Minibinder mutations against an IS110 family transposase

The target was an IS110 family transposase from Lentzea sp. BCCO 10_0798.

Target sequence (possibly one domain of the protein): MPDPHPPAHIQVYGGVDTHTDTHHAAALDHLGQILGDAEFPATPDGCAQLLGWLTGFGPVTAVGVEGTGSYGKQLATLLRHNNLTVR

Starting minibinder sequence: MSEFLERVRRMVEDLRRRGNVLLESKGLSSEEKAMFRAFMAVKVAKLLRNAEEGMSEEEVRARVAEIERFMREFLQ

In silico complex, binder last:
């Protein structure tokens, strides 16, 4: 029957709400379909897990990072270092 | 599922519907629409999770108001 899967020619968009203890991320495709959401510790390991989780859906076209303070800055730096466009 | 969580789910559905209406009424680029949807998705997911974790109804309504403000300001 239909054999859809998210990796074929999709563009992934991410949204992240950063906080002191956790970051919450959502992933969508270019059609606006929600691919998933997950919560990660606001630590370097947690941010790396978030990056791997997000890119696992497909090529990431852009990711929006919302939140205050150094927590959002650390995540944004990691994402940019890995060649993601951060908005 | 509690009655509280059902009310929160209906509030979320309403926010999603209103967001889609706003997107259709503006001449946004495909990327701008995708970013709006991405931010809305994370805000809604976090609200649902917080409600499941015991956030009060009063705080839920405050979060909804914040999301409504985001929608207005993003599209101005």
């Amino acid at each position: 029957m239909p054999d859809p899967h998210p990796p074929a020619h999709i563009q992934v968009y991410g949204g992240v709400d950063t906080h002191t203890d956790t970051h919450h991320a959502a992933a969508l495709d270019h059609l606006g379909q929600i691919l998933g959401d997950a919560e990660f510790p606001a630590t370097p390991d947690g941010c790396a897990q978030l990056l791997g989780w997000l890119t696992g859906f497909g090529p990431v076209t852009a990711v929006g990072v919302e939140g205050t303070g150094s927590y959002g800055k650390q995540l944004a730096t990691l994402l940019r270092h890995n060649n993601l466009t951060v908005r | 599922m509690s009655e509280f969580l059902e009310r929160v789910r209906r509030m979320v559905e309403d926010l999603r519907r209103r967001g889609n209406v706003l997107l259709e009424s503006k001449g946004l680029s495909s990327e701008e629409k995708a970013m709006f949807r991405a931010f809305m998705a994370v805000k809604v997911a976090k609200l649902l999770r917080n409600a499941e974790e015991g956030m009060s109804e009063e705080e839920v309504r405050a979060r909804v108001a914040e999301i409504e403000r985001f929608m207005r300001e993003f599209l101005q």

The structures and binding effects described here were model predictions, and experiments might show something different.

In round 1, incorporating A41I/R49Q into the starting design was predicted to reduce affinity. Both positions lay on the binder's second helix. I41 reached target A26 and I34 as well as L28, but Q49 only grazed target H24, against which the arginine had rested. Binder K46 also lost its salt bridge to target D17. These losses may have outweighed the added hydrophobic contact. The starting design remained the reference, meaning the best design so far and the base for the next mutations.

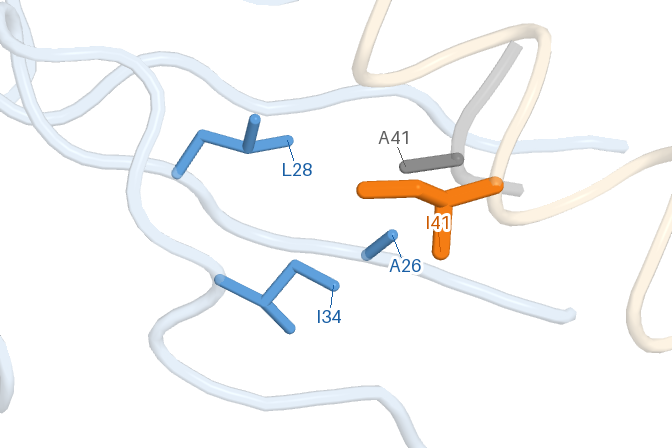
A41I beside target A26, L28 and I34, with the old side chain in gray, the new one in orange and target residues in blue. Only one of the repeated predictions is pictured each time, with dashes for its possible hydrogen bonds; the description keeps to bonds found in a majority of the models.

In round 2, A38E/K43D greatly hindered predicted binding. The variant could not be placed reliably on the target and was dropped. Binder A38 had sat near target G14, G15 and L28, probably a poor site for a larger, charged group. Binder K43 had paired with target E66, which an aspartate would be expected to repel.

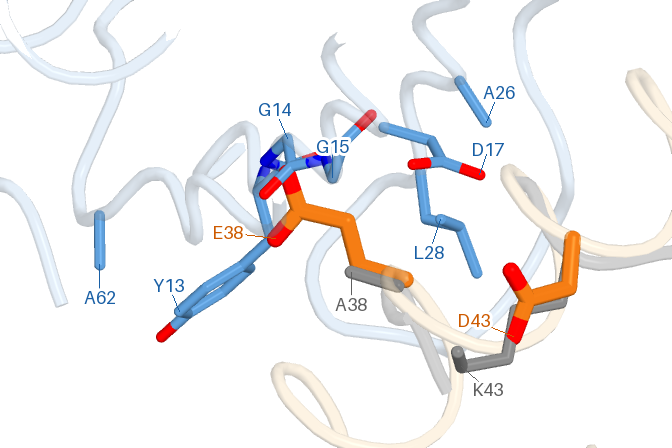
A38E/K43D laid onto the reference pose, near target G14, G15, D17 and L28.

Given R37H/A41D/K46D/R49Y in round 3, the binder was expected to bind far worse. No dependable bound structure emerged, leaving only the old contacts as a guide. K46D replaced the salt-bridge partner of target D17 with a like charge, and A41D put an acid where alanine had met hydrophobic target L28. Either could have hurt, as could losing the binder arginines near target L28 and H24.

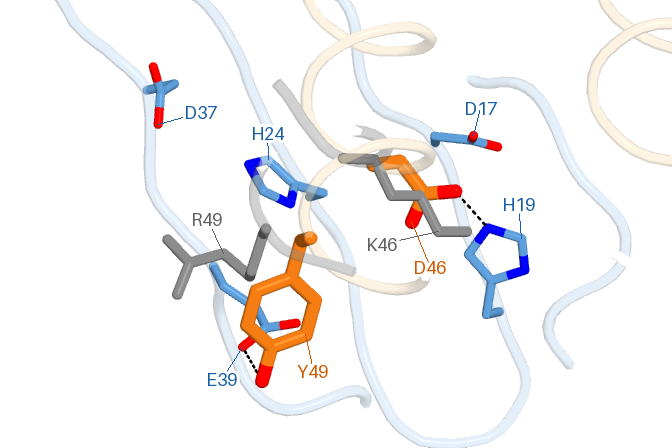
K46D and R49Y with target D17, H24, D37 and E39.

Round 4 evaluated E31D/M35G/A41R/R49G, and the computed call was strongly unfavorable. The binding mode was again uncertain. The glycines removed side chains that had lain against target A62, R87 and H24, and may also have loosened the helix. E31D shortened the partner of target R87, while A41R brought a long, charged side chain to the position facing target L28.

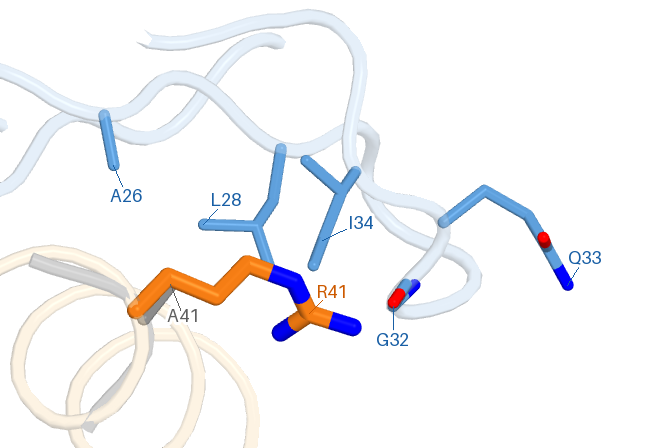
A41R laid onto the reference pose, near target A26, L28 and I34.

In round 5, incorporating V42A/K46R was predicted to boost affinity greatly. Binder K46 had engaged only target D17. R46 formed salt bridges with target D17 and E39, hydrogen-bonded to the T22 side chain and the D17 and T22 backbones, and leaned on H24, as arginine's broad guanidinium group can serve several partners at once. Binder A42 kept the valine's contacts with target V16 and A25 while giving up the rest, and its smaller size may have let the helix settle closer. Neither mutation was tested alone. This variant became the reference.

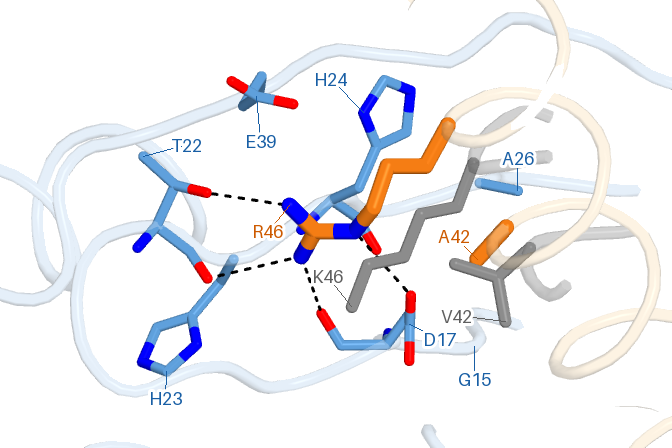
V42A/K46R with target G15, D17, T22, H24 and E39.

For this binder, E31D/A38F hindered modelled binding in round 6. D31 kept the salt bridge to target R87, and F38 touched target Y13 and L28 in addition to G14. However, binder A34 came away from target Y13, and binder M35 from target A62 and V63. The ring may have gained its contacts by levering that end of the helix outward.

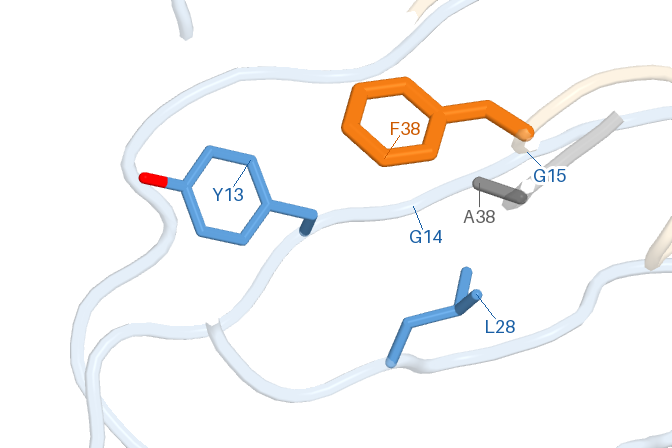
A38F among target Y13, G14, G15 and L28.

With R46Q/R49Q in round 7, the binder was expected to bind worse. Of the R46 network, Q46 retained only the contact with target H24, and Q49 made a hydrogen bond to target E39 in place of a salt bridge. Shorter, neutral side chains appeared to offer this acidic patch less than the arginines had.

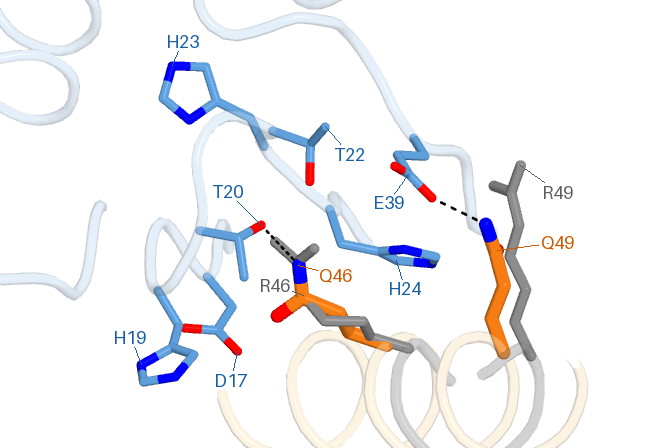
R46Q/R49Q with target D17, T22, H24 and E39.

F39S/A41Q was evaluated in round 8, and the predicted effect was neutral. Binder F39 had covered target G64, V65 and E66, whereas serine hardly reached the surface. Binder Q41 lay against target A26, L28 and I34, where alanine had made little contact. The gain may have offset the loss, or neither mattered much. The reference was unchanged.

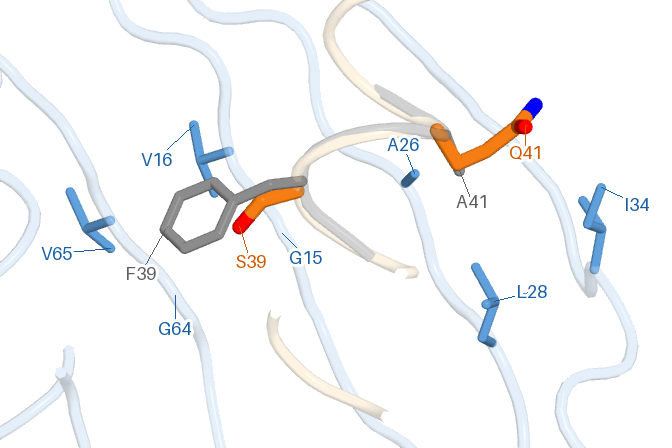
F39S/A41Q with target A26, L28, I34, G64 and V65.

In round 9, incorporating A42L/F70I was predicted to reduce affinity sharply. Binder A42 had fitted against target V16 and A25, but L42 ended up on target G64 and E66, with the binder docked differently. This suggested that leucine was too large for the original site. On the third helix, I70 lost the phenylalanine's faint contact with target E66.

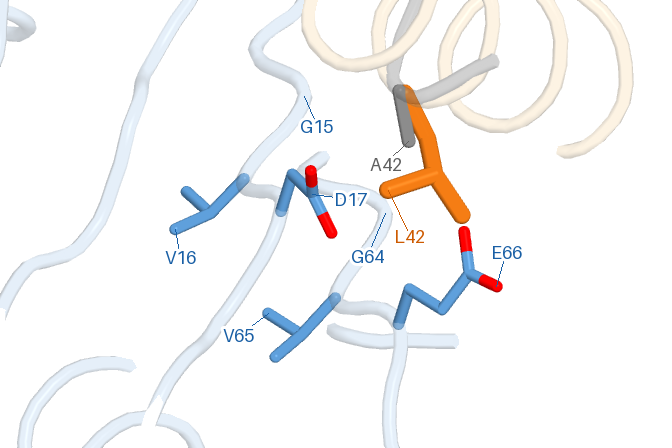
A42L near target V16, G64 and E66, with the reference laid onto the variant's pose.

In round 10, A34I/F39Y/R46Y/F70R severely hindered computed binding. Y46 rested on target H19 and H24 without any of the arginine's polar bonds, Y39 kept only target E66, and binder E31 and M35 both parted from target R87. Wider packing by binder I34 and a salt bridge from R70 to target E66 did not compensate. The lost R46 network was a plausible cause, although the four mutations could not be separated.

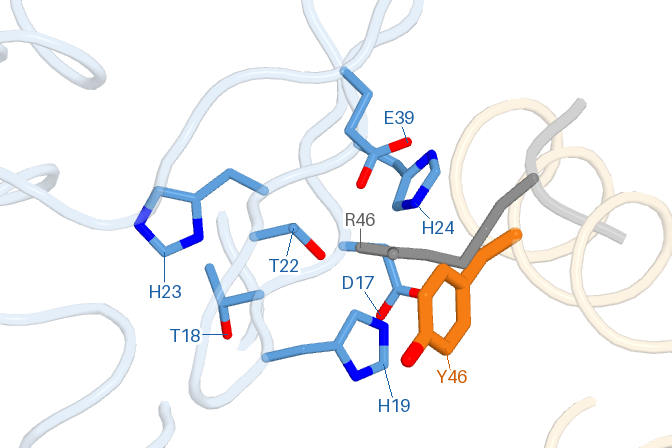
R46Y with target D17, H19, T22, H24 and E39.

Given E32R/A45G in round 11, the binder was expected to bind better. Position 32 made no lasting contact with the target before or after, and G45 only brushed target H24 and D37, where alanine had sat snugly. Binder K43 gained contact with target E66, but the contacts did not clearly explain the improvement. Both mutations were carried into the new reference.

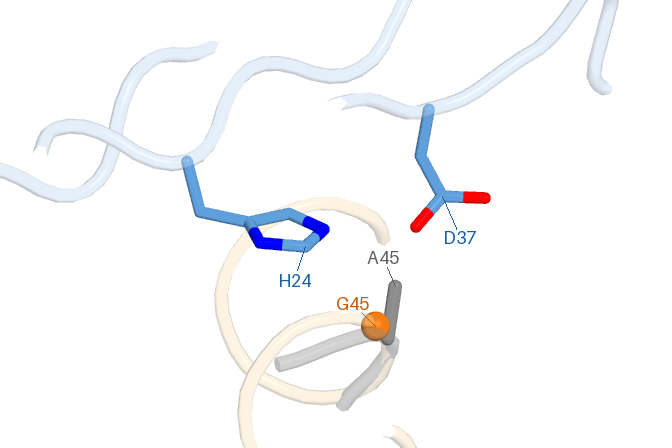
A45G beside target H24 and D37.

Round 12 evaluated F39L/V44T/E53A/M55L, and the computed call was favorable. Of these positions, only 39 steadily touched the target. Leucine kept target G64 and E66 and exchanged V65 for G15, while binder M35 gained target Y13. Leucine may have fitted well over the backbone exposed at these glycines, but the other three mutations could have contributed through the binder's own fold. All four entered the reference.

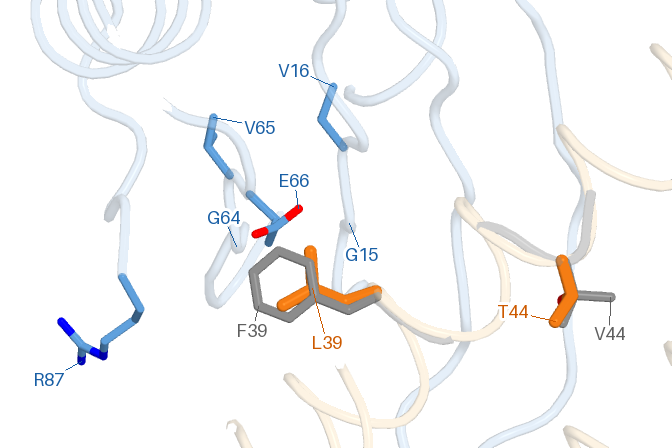
F39L and V44T with target G15, G64, V65 and E66.

In round 13, incorporating E31D/A42W/R46V/R49N was predicted to cause a large drop in affinity. No trustworthy complex was obtained. Tryptophan probably could not fit where alanine had met target V16 and A25, and valine could not reproduce the polar bonds of R46. R49N also removed the charge that paired with target D37, and E31D shortened the acid facing target R87.

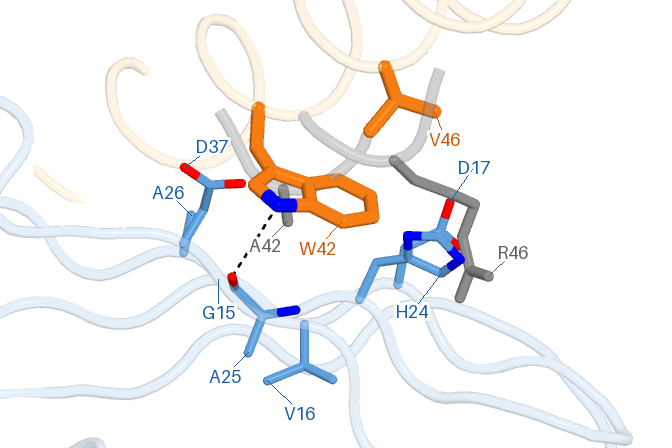
A42W and R46V with target V16, D17, H24 and A25.

In round 14, A34Y/M35K was modelled as binding-neutral. Y34 stayed on target Y13 and added a hydrogen bond to the backbone of target H30. K35 gave up methionine's packing against target Y13, A62 and V63, but touched G64 and bonded to the R87 backbone. New polar contacts may have balanced the lost hydrophobic ones. Neither mutation was kept.

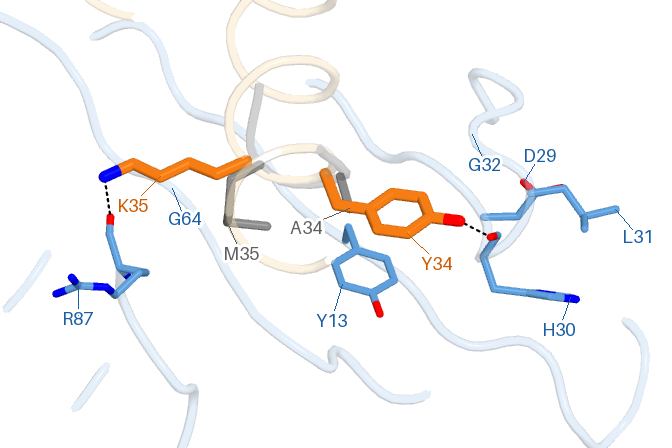
A34Y/M35K with target Y13, H30, G64 and R87.

With A41W/R46H in round 15, the binder was expected to bind about as well as before. W41 added target L28 to the existing contact with target I34. H46 lacked the arginine's salt bridges but still hydrogen-bonded to target D17 and T22, and nestled against H19, H23 and H24. Those hydrogen bonds may have mattered more than the charge, although W41 could have masked a loss. The reference stayed as it was.

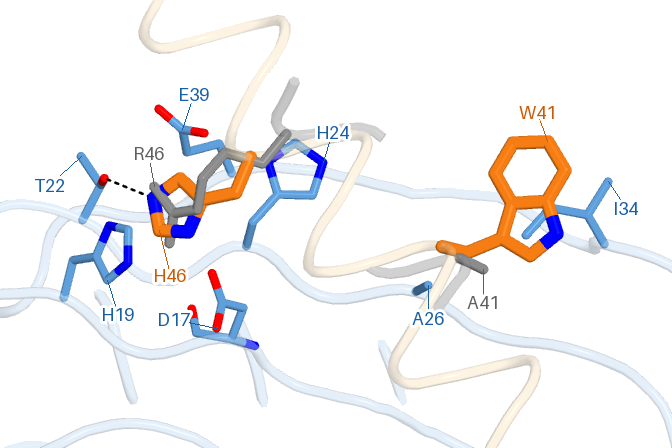
A41W/R46H with target D17, H19, T22, H24 and I34.

R46K/F70W was evaluated in round 16, and the prediction was unfavorable. Despite keeping the positive charge, K46 held only the contact with target H24, losing the bonds to D17, T22 and E39. W70 added a hydrogen bond to target E66, apparently too little to compensate. Charge alone seemed insufficient at position 46.

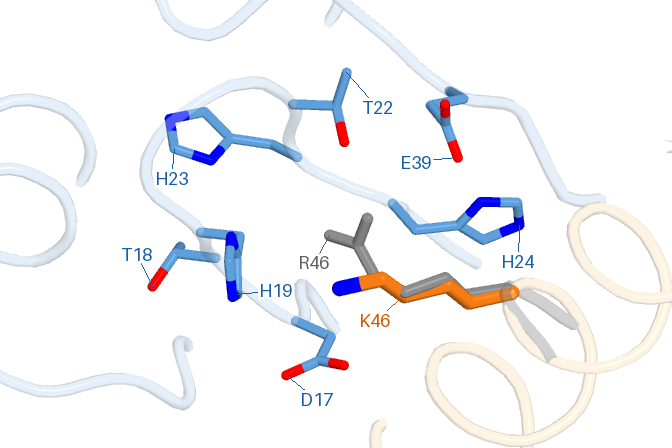
R46K with target D17, T22, H24 and E39.

In round 17, incorporating M35Q/A42H was predicted to reduce affinity greatly. The binder shifted, with H42 lying against target H24, D37, A38 and E39 instead of V16 and A25. Q35 lost methionine's hold on target Y13, A62, V63 and R87, and binder A34 and L39 slipped off target Y13 and G64, respectively. As in round 9, bulk at position 42 probably displaced the helix.

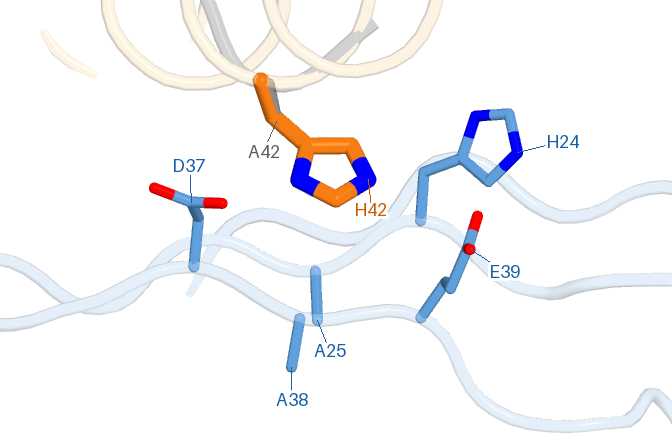
A42H near target H24, D37 and E39, with the reference laid onto the variant's pose.

The best design overall was the reference from round 12. It carried E32R/F39L/V42A/V44T/A45G/K46R/E53A/M55L, had a confidently modelled interface, and was predicted to bind far better than the starting design.

Final sequence: MSEFLERVRRMVEDLRRRGNVLLESKGLSSERKAMFRALMAAKTGRLLRNAEAGLSEEEVRARVAEIERFMREFLQ

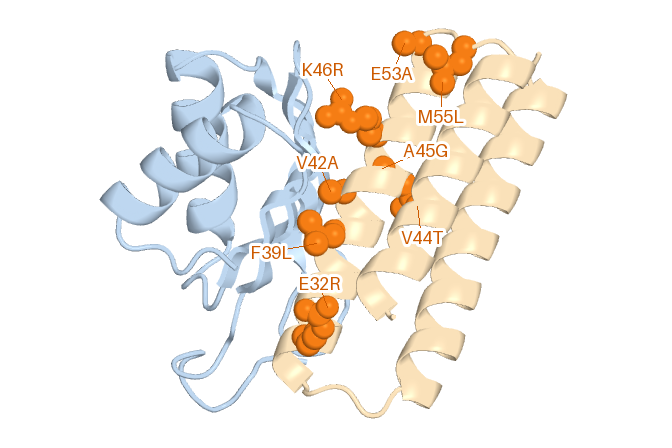
The final complex, with the target in pale blue, the binder in pale orange and side chains that differ from the start as orange spheres.

Overall, the predictions favored a binder whose second helix lay close along the target's strands, with a small residue at position 42 and a hydrogen-bonding anchor at 46. Alanine suited 42, against target V16 and A25. Arginine suited 46, where it joined target D17, T22 and E39, and histidine was tolerated alongside A41W. Alanine at 38 and glycine at 45 kept the same helix face low. Around them, binder A34, M35 and L39 provided nonpolar packing near target Y13, A62 and G64, although these positions and 41 accepted some paired changes. Complementary charges completed the interface, with binder E31 facing target R87, binder K43 facing target D17 and E66, and binder R49 facing target D37.

The predictions disfavored larger side chains at binder positions 38 and 42, acids at 43 or 46, and residues at 46 that did not hydrogen-bond to target D17 and T22. Every variant that replaced binder E31 or R49 also fared worse. Since mutations always came in groups, these preferences were inferred from patterns across rounds. Added contacts generally did not pay when they came at the cost of the helix's seating or the anchor at 46.